# Side-chain swaps in a minibinder against a bacterial DUF302 protein

An alanine in a short loop between two strands lies at the center of this site on a bacterial DUF302 domain-containing protein. The starting design, a 93-residue minibinder, meets it with helices 2 and 4. All structures and binding effects described here are computed, and none is measured experimentally.

Target sequence: MHNNYGFGKTVAGSFDDAVAKVTQELGKEGFGVLTEIDVAATLKKKLNRDMPPYKILGACNPPFAAQALDAEPSIGLLMPCNVVVRQDAAGVHVEFLDPVALFQMTGRAEIGPLANEVRARLDRVFAAL

Starting binder sequence: SEFRRVLRKLRRAKTGDEVGNLGYKFMKMVERGVTERELREFLNAVRENVRKGVYSKEDAINFFKNLMKKLRELKDKGLLKVAEEIFKKLLAQ

Computed backbone of the complex, before any changes:
């Protein structure tokens, strides 16, 4: 995966196993999955288009969310931390939005340490996959 | 044809994600049946995308392994032998 706003890896097992595993590991780091978008099902329903399995998970750590909102009420436009689980020919990819890159968009230096802590927790989720 | 459109898109791919999605579509075509020529053309185009840096070698290895597993499940010994032949070339490049 080559972009400047996310990081991730290919994992073993089925698509559903990957969704369950990343949800479990997020929970260990204090992130609840508050939203789930089944993109493949939505595109099939709305456009009759087939695509590989693809889900967006909205992961939220409430204490970190509260701190971010205290610092910048509009930061909800950049939350929750999206996690993508998608399948292709190489396997199942689990990808995380990079909170450091994202929060730098705010221009608020006081958010930097928070973004670093969120990233550190996501790195541990990544390592456990 | 469907294969020709897929192959054209593969040769024009700009990202590894495009290659991966086209590979998934190709694996569905394999389930319905492809010719030896079609398999060779597709797999060599994947190798070219690796050589160009568009597709990672790690992802390509995983794709070939998944494809060979599918061909074993379908019991297509002829196409499996072709995939194995080209896989050796991927590993060597």
């Amino acid at each position: 995966m080559h972009n400047n706003y996310g990081f991730g890896k290919t994992v073993a097992g089925s698509f559903d196993d990957a969704v369950a595993k990343v949800t479990q590991e997020l929970g260990k780091e204090g992130f609840g999955v508050l939203t789930e978008i089944d993109v493949a099902a939505t595109l099939k329903k709305k456009l009759n288009r087939d695509m590989p399995p693809y889900k967006i998970l909205g992961a939220c750590n409430p204490p970190f969310a509260a701190q971010a909102l205290d610092a910048e009420p509009s930061i909800g436009l950049l939350m929750p931390c999206n996690v993508v689980v998608r399948q292709d020919a190489a396997g199942v990819h689990v990808e995380f939005l990079d909170p450091v890159a994202l929060f730098q968009m705010t221009g608020r230096a006081e958010i930097g340490p928070l973004a670093n802590e969120v990233r550190a927790r996501l790195d541990r989720v990544f390592a456990a996959l | 044809s469907e294969f020709r459109r897929v192959l054209r898109k593969l040769r024009r791919a700009k990202t590894g994600d495009e290659v991966g999605n086209l590979g998934y579509k190709f694996m569905k075509m394999v389930e319905r049946g492809v010719t030896e020529r079609e398999l060779r053309e597709f797999l060599n185009a994947v190798r070219e995308n690796v050589r160009k840096g568009v597709y990672s070698k790690e992802d390509a290895i995983n794709f070939f392994k998944n494809l060979m597993k599918k061909l074993r499940e379908l019991k297509d010994k002829g196409l499996l032998k072709v995939a194995e032949e080209i896989f050796k070339k991927l590993l060597a490049q």

That alanine, target A89, lies against binder M27 and F63, and its backbone forms hydrogen bonds with binder G20 and N66. Binder D59 and N62 rest on the neighboring target A90. Each variant is made from the running best, initially the starting design.

## Y24->W + M27->L

The Y24->W + M27->L variant is predicted to bind neither better nor worse than the running best. On helix 2, the larger W24 ring keeps target P52 and D88 and gains M51, but gives up P53 and Q87. L27 covers target A89 as methionine does. Neither swap is kept.

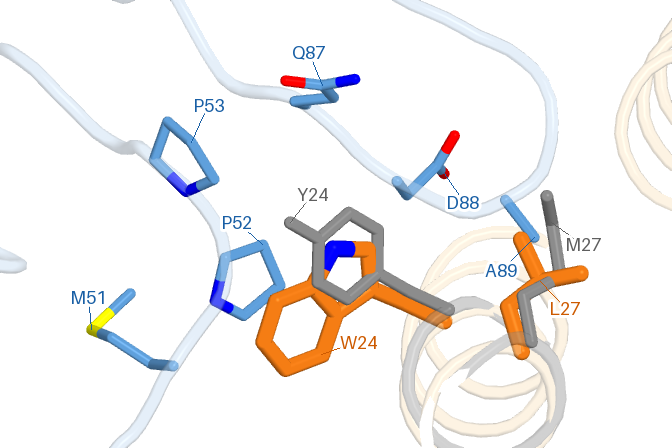
Y24->W + M27->L near target M51, P52, D88 and A89, with old side chains gray, new ones orange and target residues blue. These views use one predicted model apiece and draw its polar contacts as dashes; the description keeps to bonds found in a majority of the models.

## M27->F + Y55->R

M27->F + Y55->R greatly weakens predicted binding. One swap puts a ring where M27 meets target A89, and the other puts a positive charge in a binder loop that grazes target A90. The complex cannot be modelled reliably, and neither swap can be singled out.

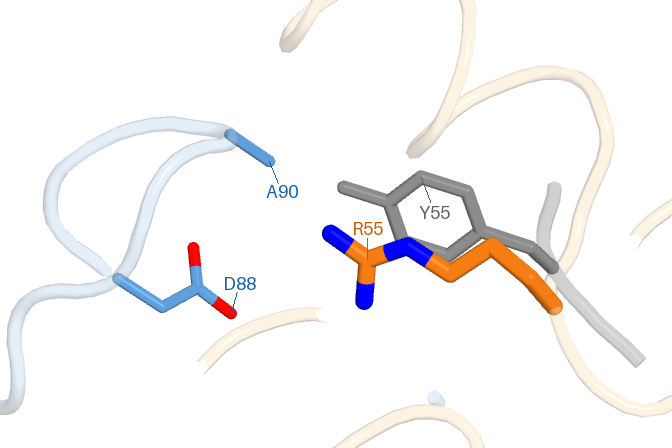
Y55->R with target D88 and A90.

## G23->I + D59->Y

In predicted binding, the G23->I + D59->Y variant is severely impaired. Binder G23 originally skims target A89, and D59 rests on target A90. Both swaps add bulk, so crowding of the target loop is plausible, although there is no dependable pose to confirm it.

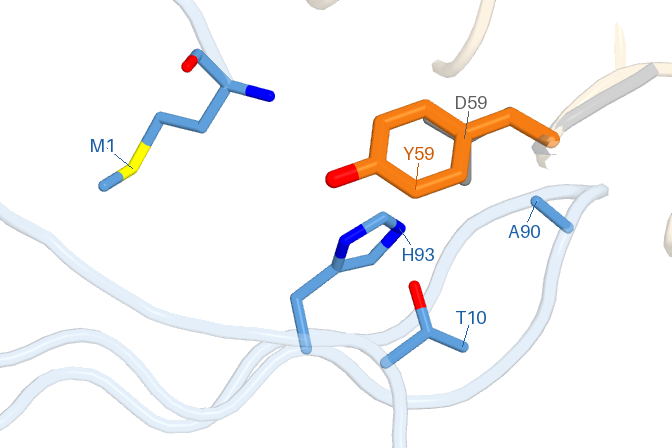
D59->Y, laid onto the earlier design's pose, with target T10, A90 and H93.

## Y55->Q

With Y55->Q, the binder is expected to bind far more weakly than the running best. It has no clear placement on the target. The tyrosine's faint contact with target A90 does not explain so large a loss; the ring may instead support the binder's own loop.

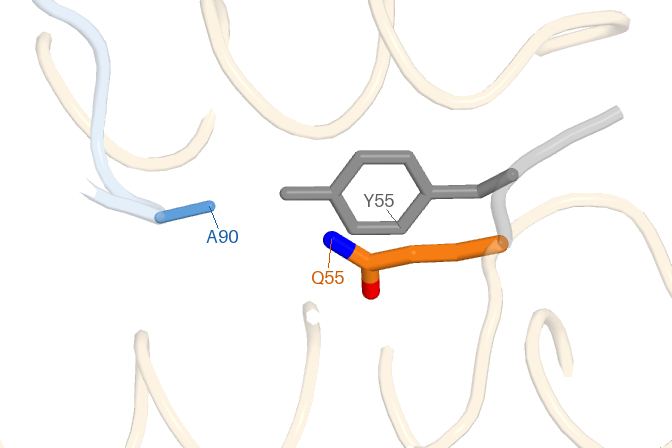
Y55->Q with target A90.

## G20->Y + N62->K

For G20->Y + N62->K, computed binding deteriorates sharply. Binder G20 normally shares a backbone hydrogen bond with target A89, a close approach that a tyrosine could obstruct. K62 also brings a long, charged side chain to where asparagine meets target A90. No reliable complex emerges, and either swap could be responsible.

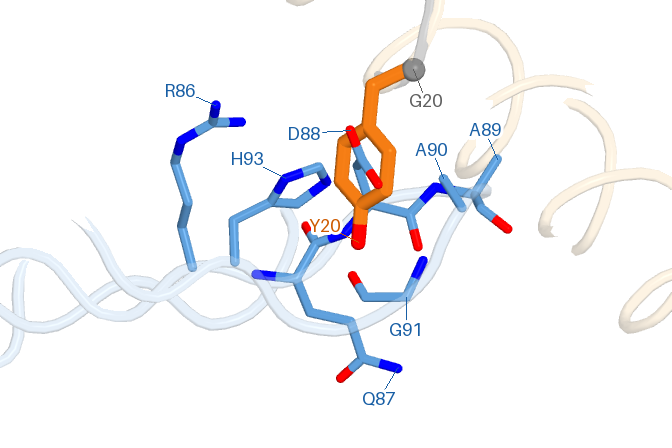
G20->Y, laid onto the earlier design's pose, with target D88, A89 and A90.

## F63->M

The F63->M variant looks about as good as the running best in the predictions. On helix 4, the flexible methionine contacts target A89 as the ring does, suggesting that this contact needs no aromatic group. The starting design remains the running best.

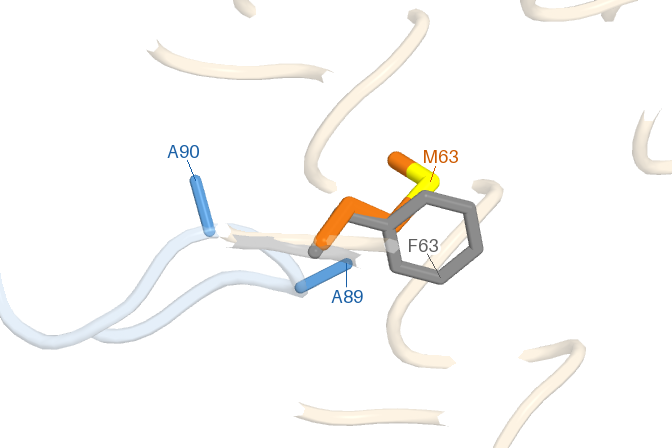
F63->M with target A89 and A90.

## M27->F + F63->M

M27->F + F63->M strengthens predicted binding. Both positions still contact target A89, but the ring now comes from helix 2 and the methionine from helix 4. Since F63->M alone is neutral, the gain appears to need F27, possibly with M63 making room for a closer fit around the alanine's methyl group. Both swaps are carried forward.

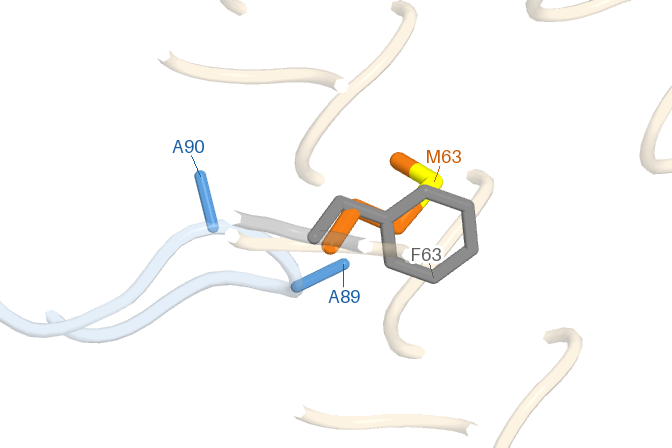
F63->M in the double variant, with target A89 and A90.

## Y55->V

Modelled binding is impaired in the Y55->V variant. The short valine loses the light contact with target A90, although binder M63 now reaches that residue. As with glutamine, removing the ring may unsettle the binder loop. Y55 stays.

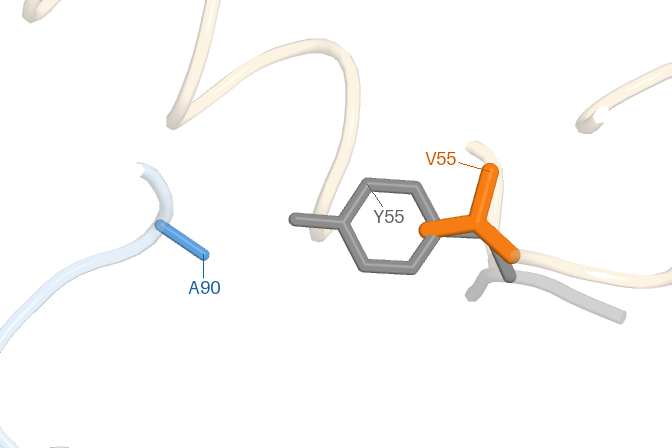
Y55->V with target A90.

## D17->S

With D17->S, the binder is predicted to bind more strongly than the running best. D17, on helix 2, forms a salt bridge with target R86 but also sits near the acidic target residues D88 and E95. Neutral serine hydrogen-bonds to R86 and probably relieves that repulsion. Binder D59 also gains a hydrogen bond to target T10. S17 joins the running best.

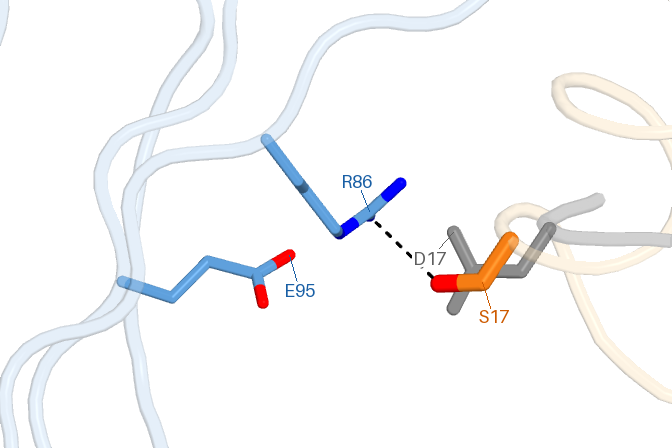
D17->S with target R86 and E95.

## G20->P + Y55->N

For G20->P + Y55->N, predicted binding falls steeply, and no trustworthy pose remains. Proline lacks an amide hydrogen and tends to distort helices, which could disrupt the backbone bond to target A89. The variant also removes binder Y55, whose replacement is costly in both single swaps, so the cause is unresolved.

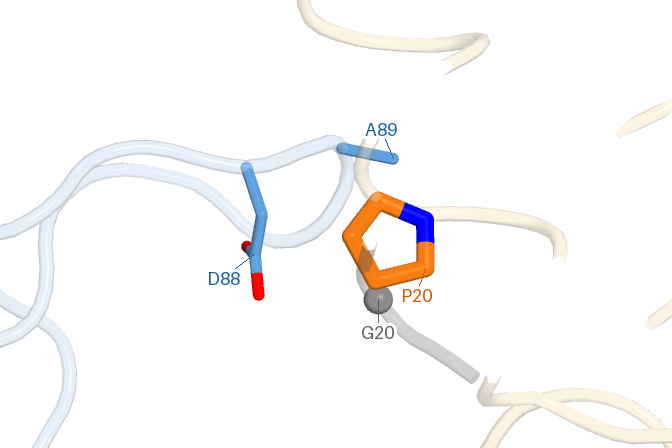
G20->P with target D88 and A89.

## F27->L + D59->Y

The F27->L + D59->Y variant is modelled as a far worse binder than the running best. It removes both the ring on target A89 and the carboxylate that bonds to target T10, and its placement is uncertain. Y59 again accompanies a large loss, but its own effect is not isolated.

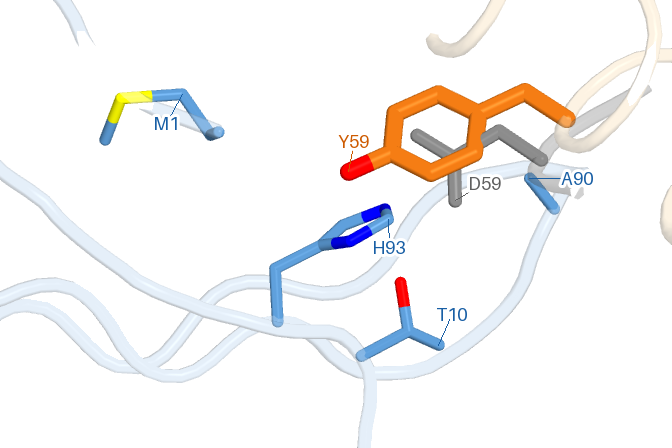
D59->Y with target T10, A90 and H93.

## N66->T

N66->T greatly weakens computed binding. On helix 4, asparagine hydrogen-bonds to the backbone of target A89, whereas threonine hardly reaches that residue. Threonine is also polar, but is probably too short to replace the amide.

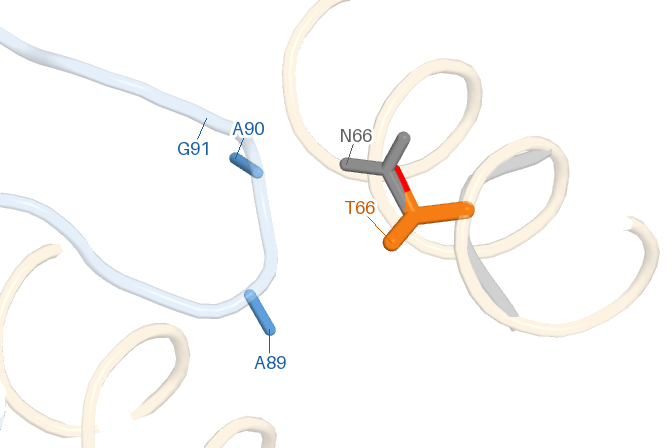
N66->T with target A89, A90 and G91.

## S17->Q + Y24->F

Predicted binding is impaired in the S17->Q + Y24->F variant. The longer Q17 loses the hydrogen bond to target R86 and only brushes it and target M1. F24 lacks the hydroxyl but keeps target P52 and D88 and adds Q87. The lost bond is a plausible cause, though the swaps are not separated.

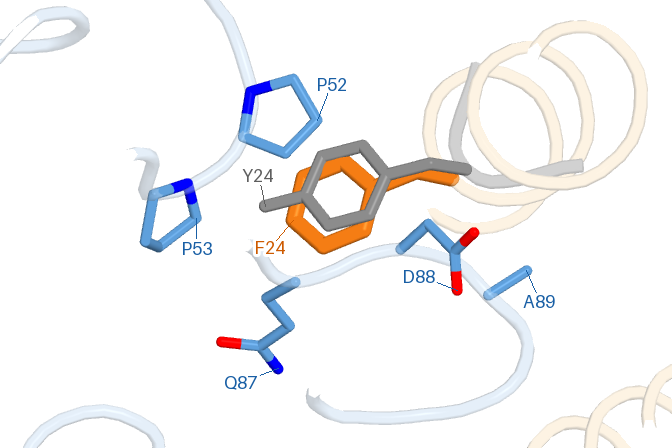
Y24->F with target P52, Q87 and D88.

## G23->M

With G23->M, the binder is expected to bind more weakly than the running best. Despite its length, methionine on helix 2 makes only the same marginal contact with target A89, while binder Y24 picks up target Q87. These contacts do not explain the loss.

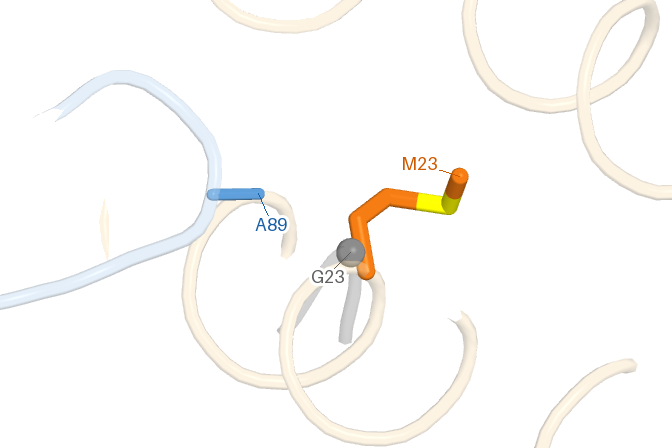
G23->M with target A89.

## N21->M + Y24->W

For N21->M + Y24->W, predicted binding improves. N21 on helix 2 only skims target R86, Q87 and D88, whereas M21 settles against target P52. W24 keeps P52 and trades target D88 for D50 and M51. Together they appear to enclose the proline in a broader nonpolar surface. W24 brings no gain in its earlier pairing with L27, so any benefit from it may depend on its neighbors. Both swaps are carried forward.

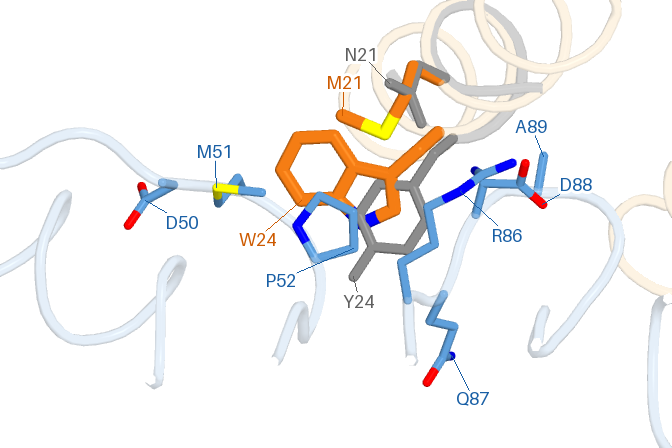
N21->M + Y24->W with target D50, M51, P52 and D88.

## R5->E + V6->L

The R5->E + V6->L variant is predicted to bind about as well as the running best. The swaps reverse a charge and enlarge a nonpolar side chain on helix 1, with no lasting target contact before or after. Neither is kept.

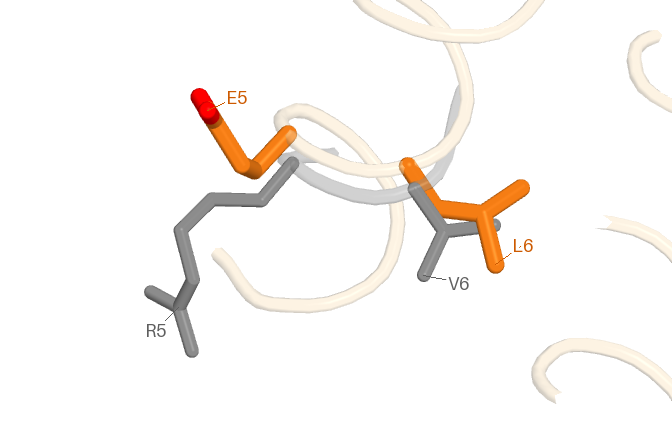
R5->E + V6->L, with no target residue close enough to draw.

## V6->L + F87->Y

V6->L + F87->Y leaves computed binding essentially unchanged. These binder positions, on helices 1 and 5, do not engage the target, which probably explains why the extra carbon and hydroxyl matter little. The running best stands.

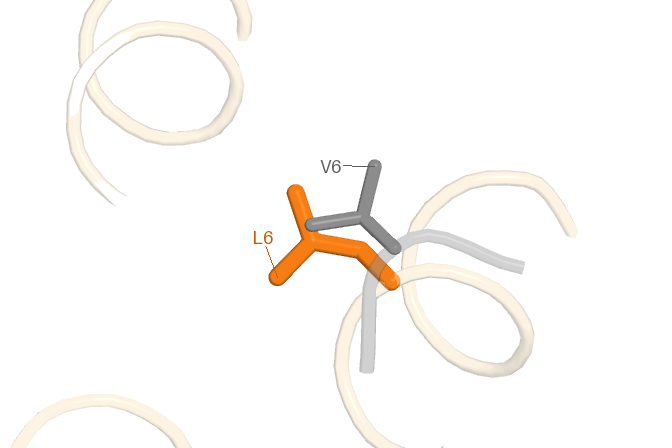
V6->L, with no target residue in drawing range.

## M21->A + F27->L

Modelled binding is severely impaired in the M21->A + F27->L variant. A21 loses target P52 and only grazes D88, while binder W24 shifts from target D50 back to D88. This suggests that M21 helps position the tryptophan. L27 still contacts target A89, but its smaller surface may add to the loss.

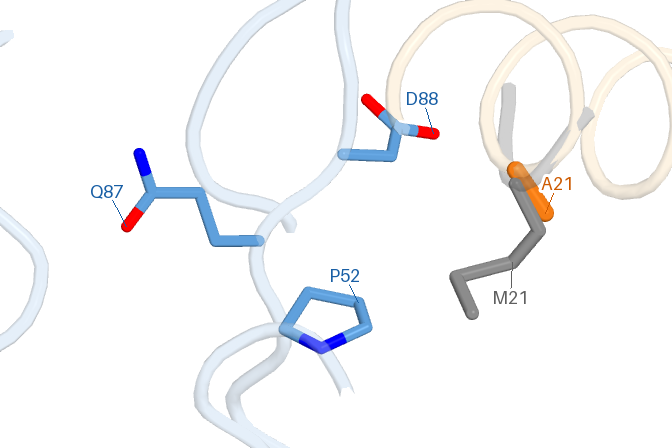
M21->A with target P52, Q87 and D88.

## R5->E

For R5->E alone, predicted binding holds steady. Neither side chain makes a persistent target contact, consistent with the charge here mattering little to the interface. The swap is not kept.

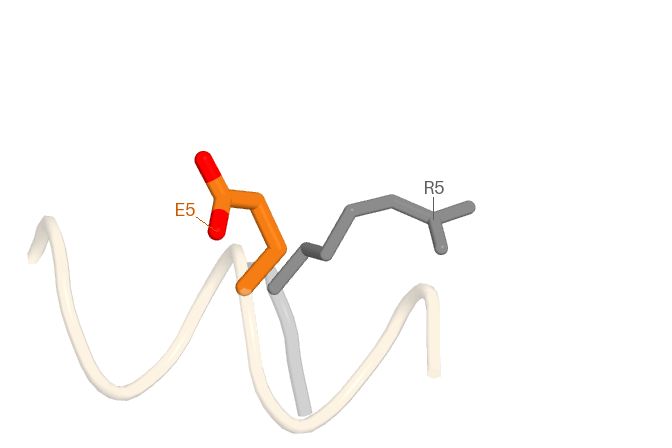
R5->E, with no target residue near enough to show.

## The best design and what the target favors

The best design carries D17->S + N21->M + Y24->W + M27->F + F63->M. It is predicted to bind far better than the starting design, and its interface is modelled with confidence.

Final binder sequence: SEFRRVLRKLRRAKTGSEVGMLGWKFFKMVERGVTERELREFLNAVRENVRKGVYSKEDAINMFKNLMKKLRELKDKGLLKVAEEIFKKLLAQ

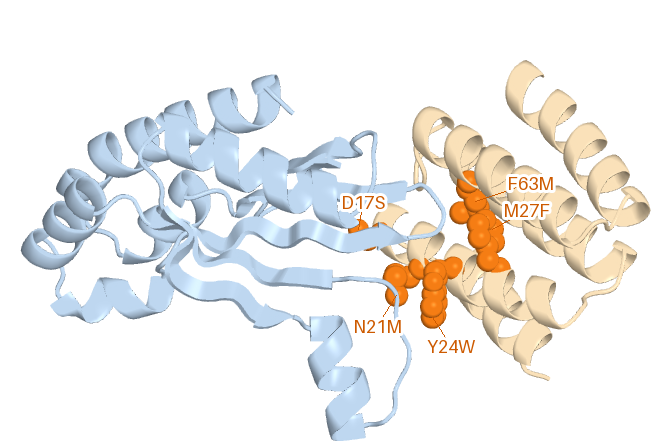
The final complex, with the target pale blue, the binder pale orange and side chains that differ from the start as orange spheres.

The predictions favor a binder that holds the backbone of target A89 through G20 and N66 and covers its methyl group with nonpolar side chains, best among those tried as F27 with M63. Binder D59 and N62 flank target A90, with D59 also bonding to target T10. Around target P52, they favor the large hydrophobic pair M21 and W24. Beside target R86 and its acidic neighbors, they favor a small, neutral hydrogen-bonding residue, S17.

The predictions argue against shortening binder N66 to threonine, enlarging G23, or replacing Y55, however modest its target contact. Tyrosine or proline at binder position 20, tyrosine at 59, and trimming M21 and F27 together also look unfavorable, although that evidence comes only from paired swaps.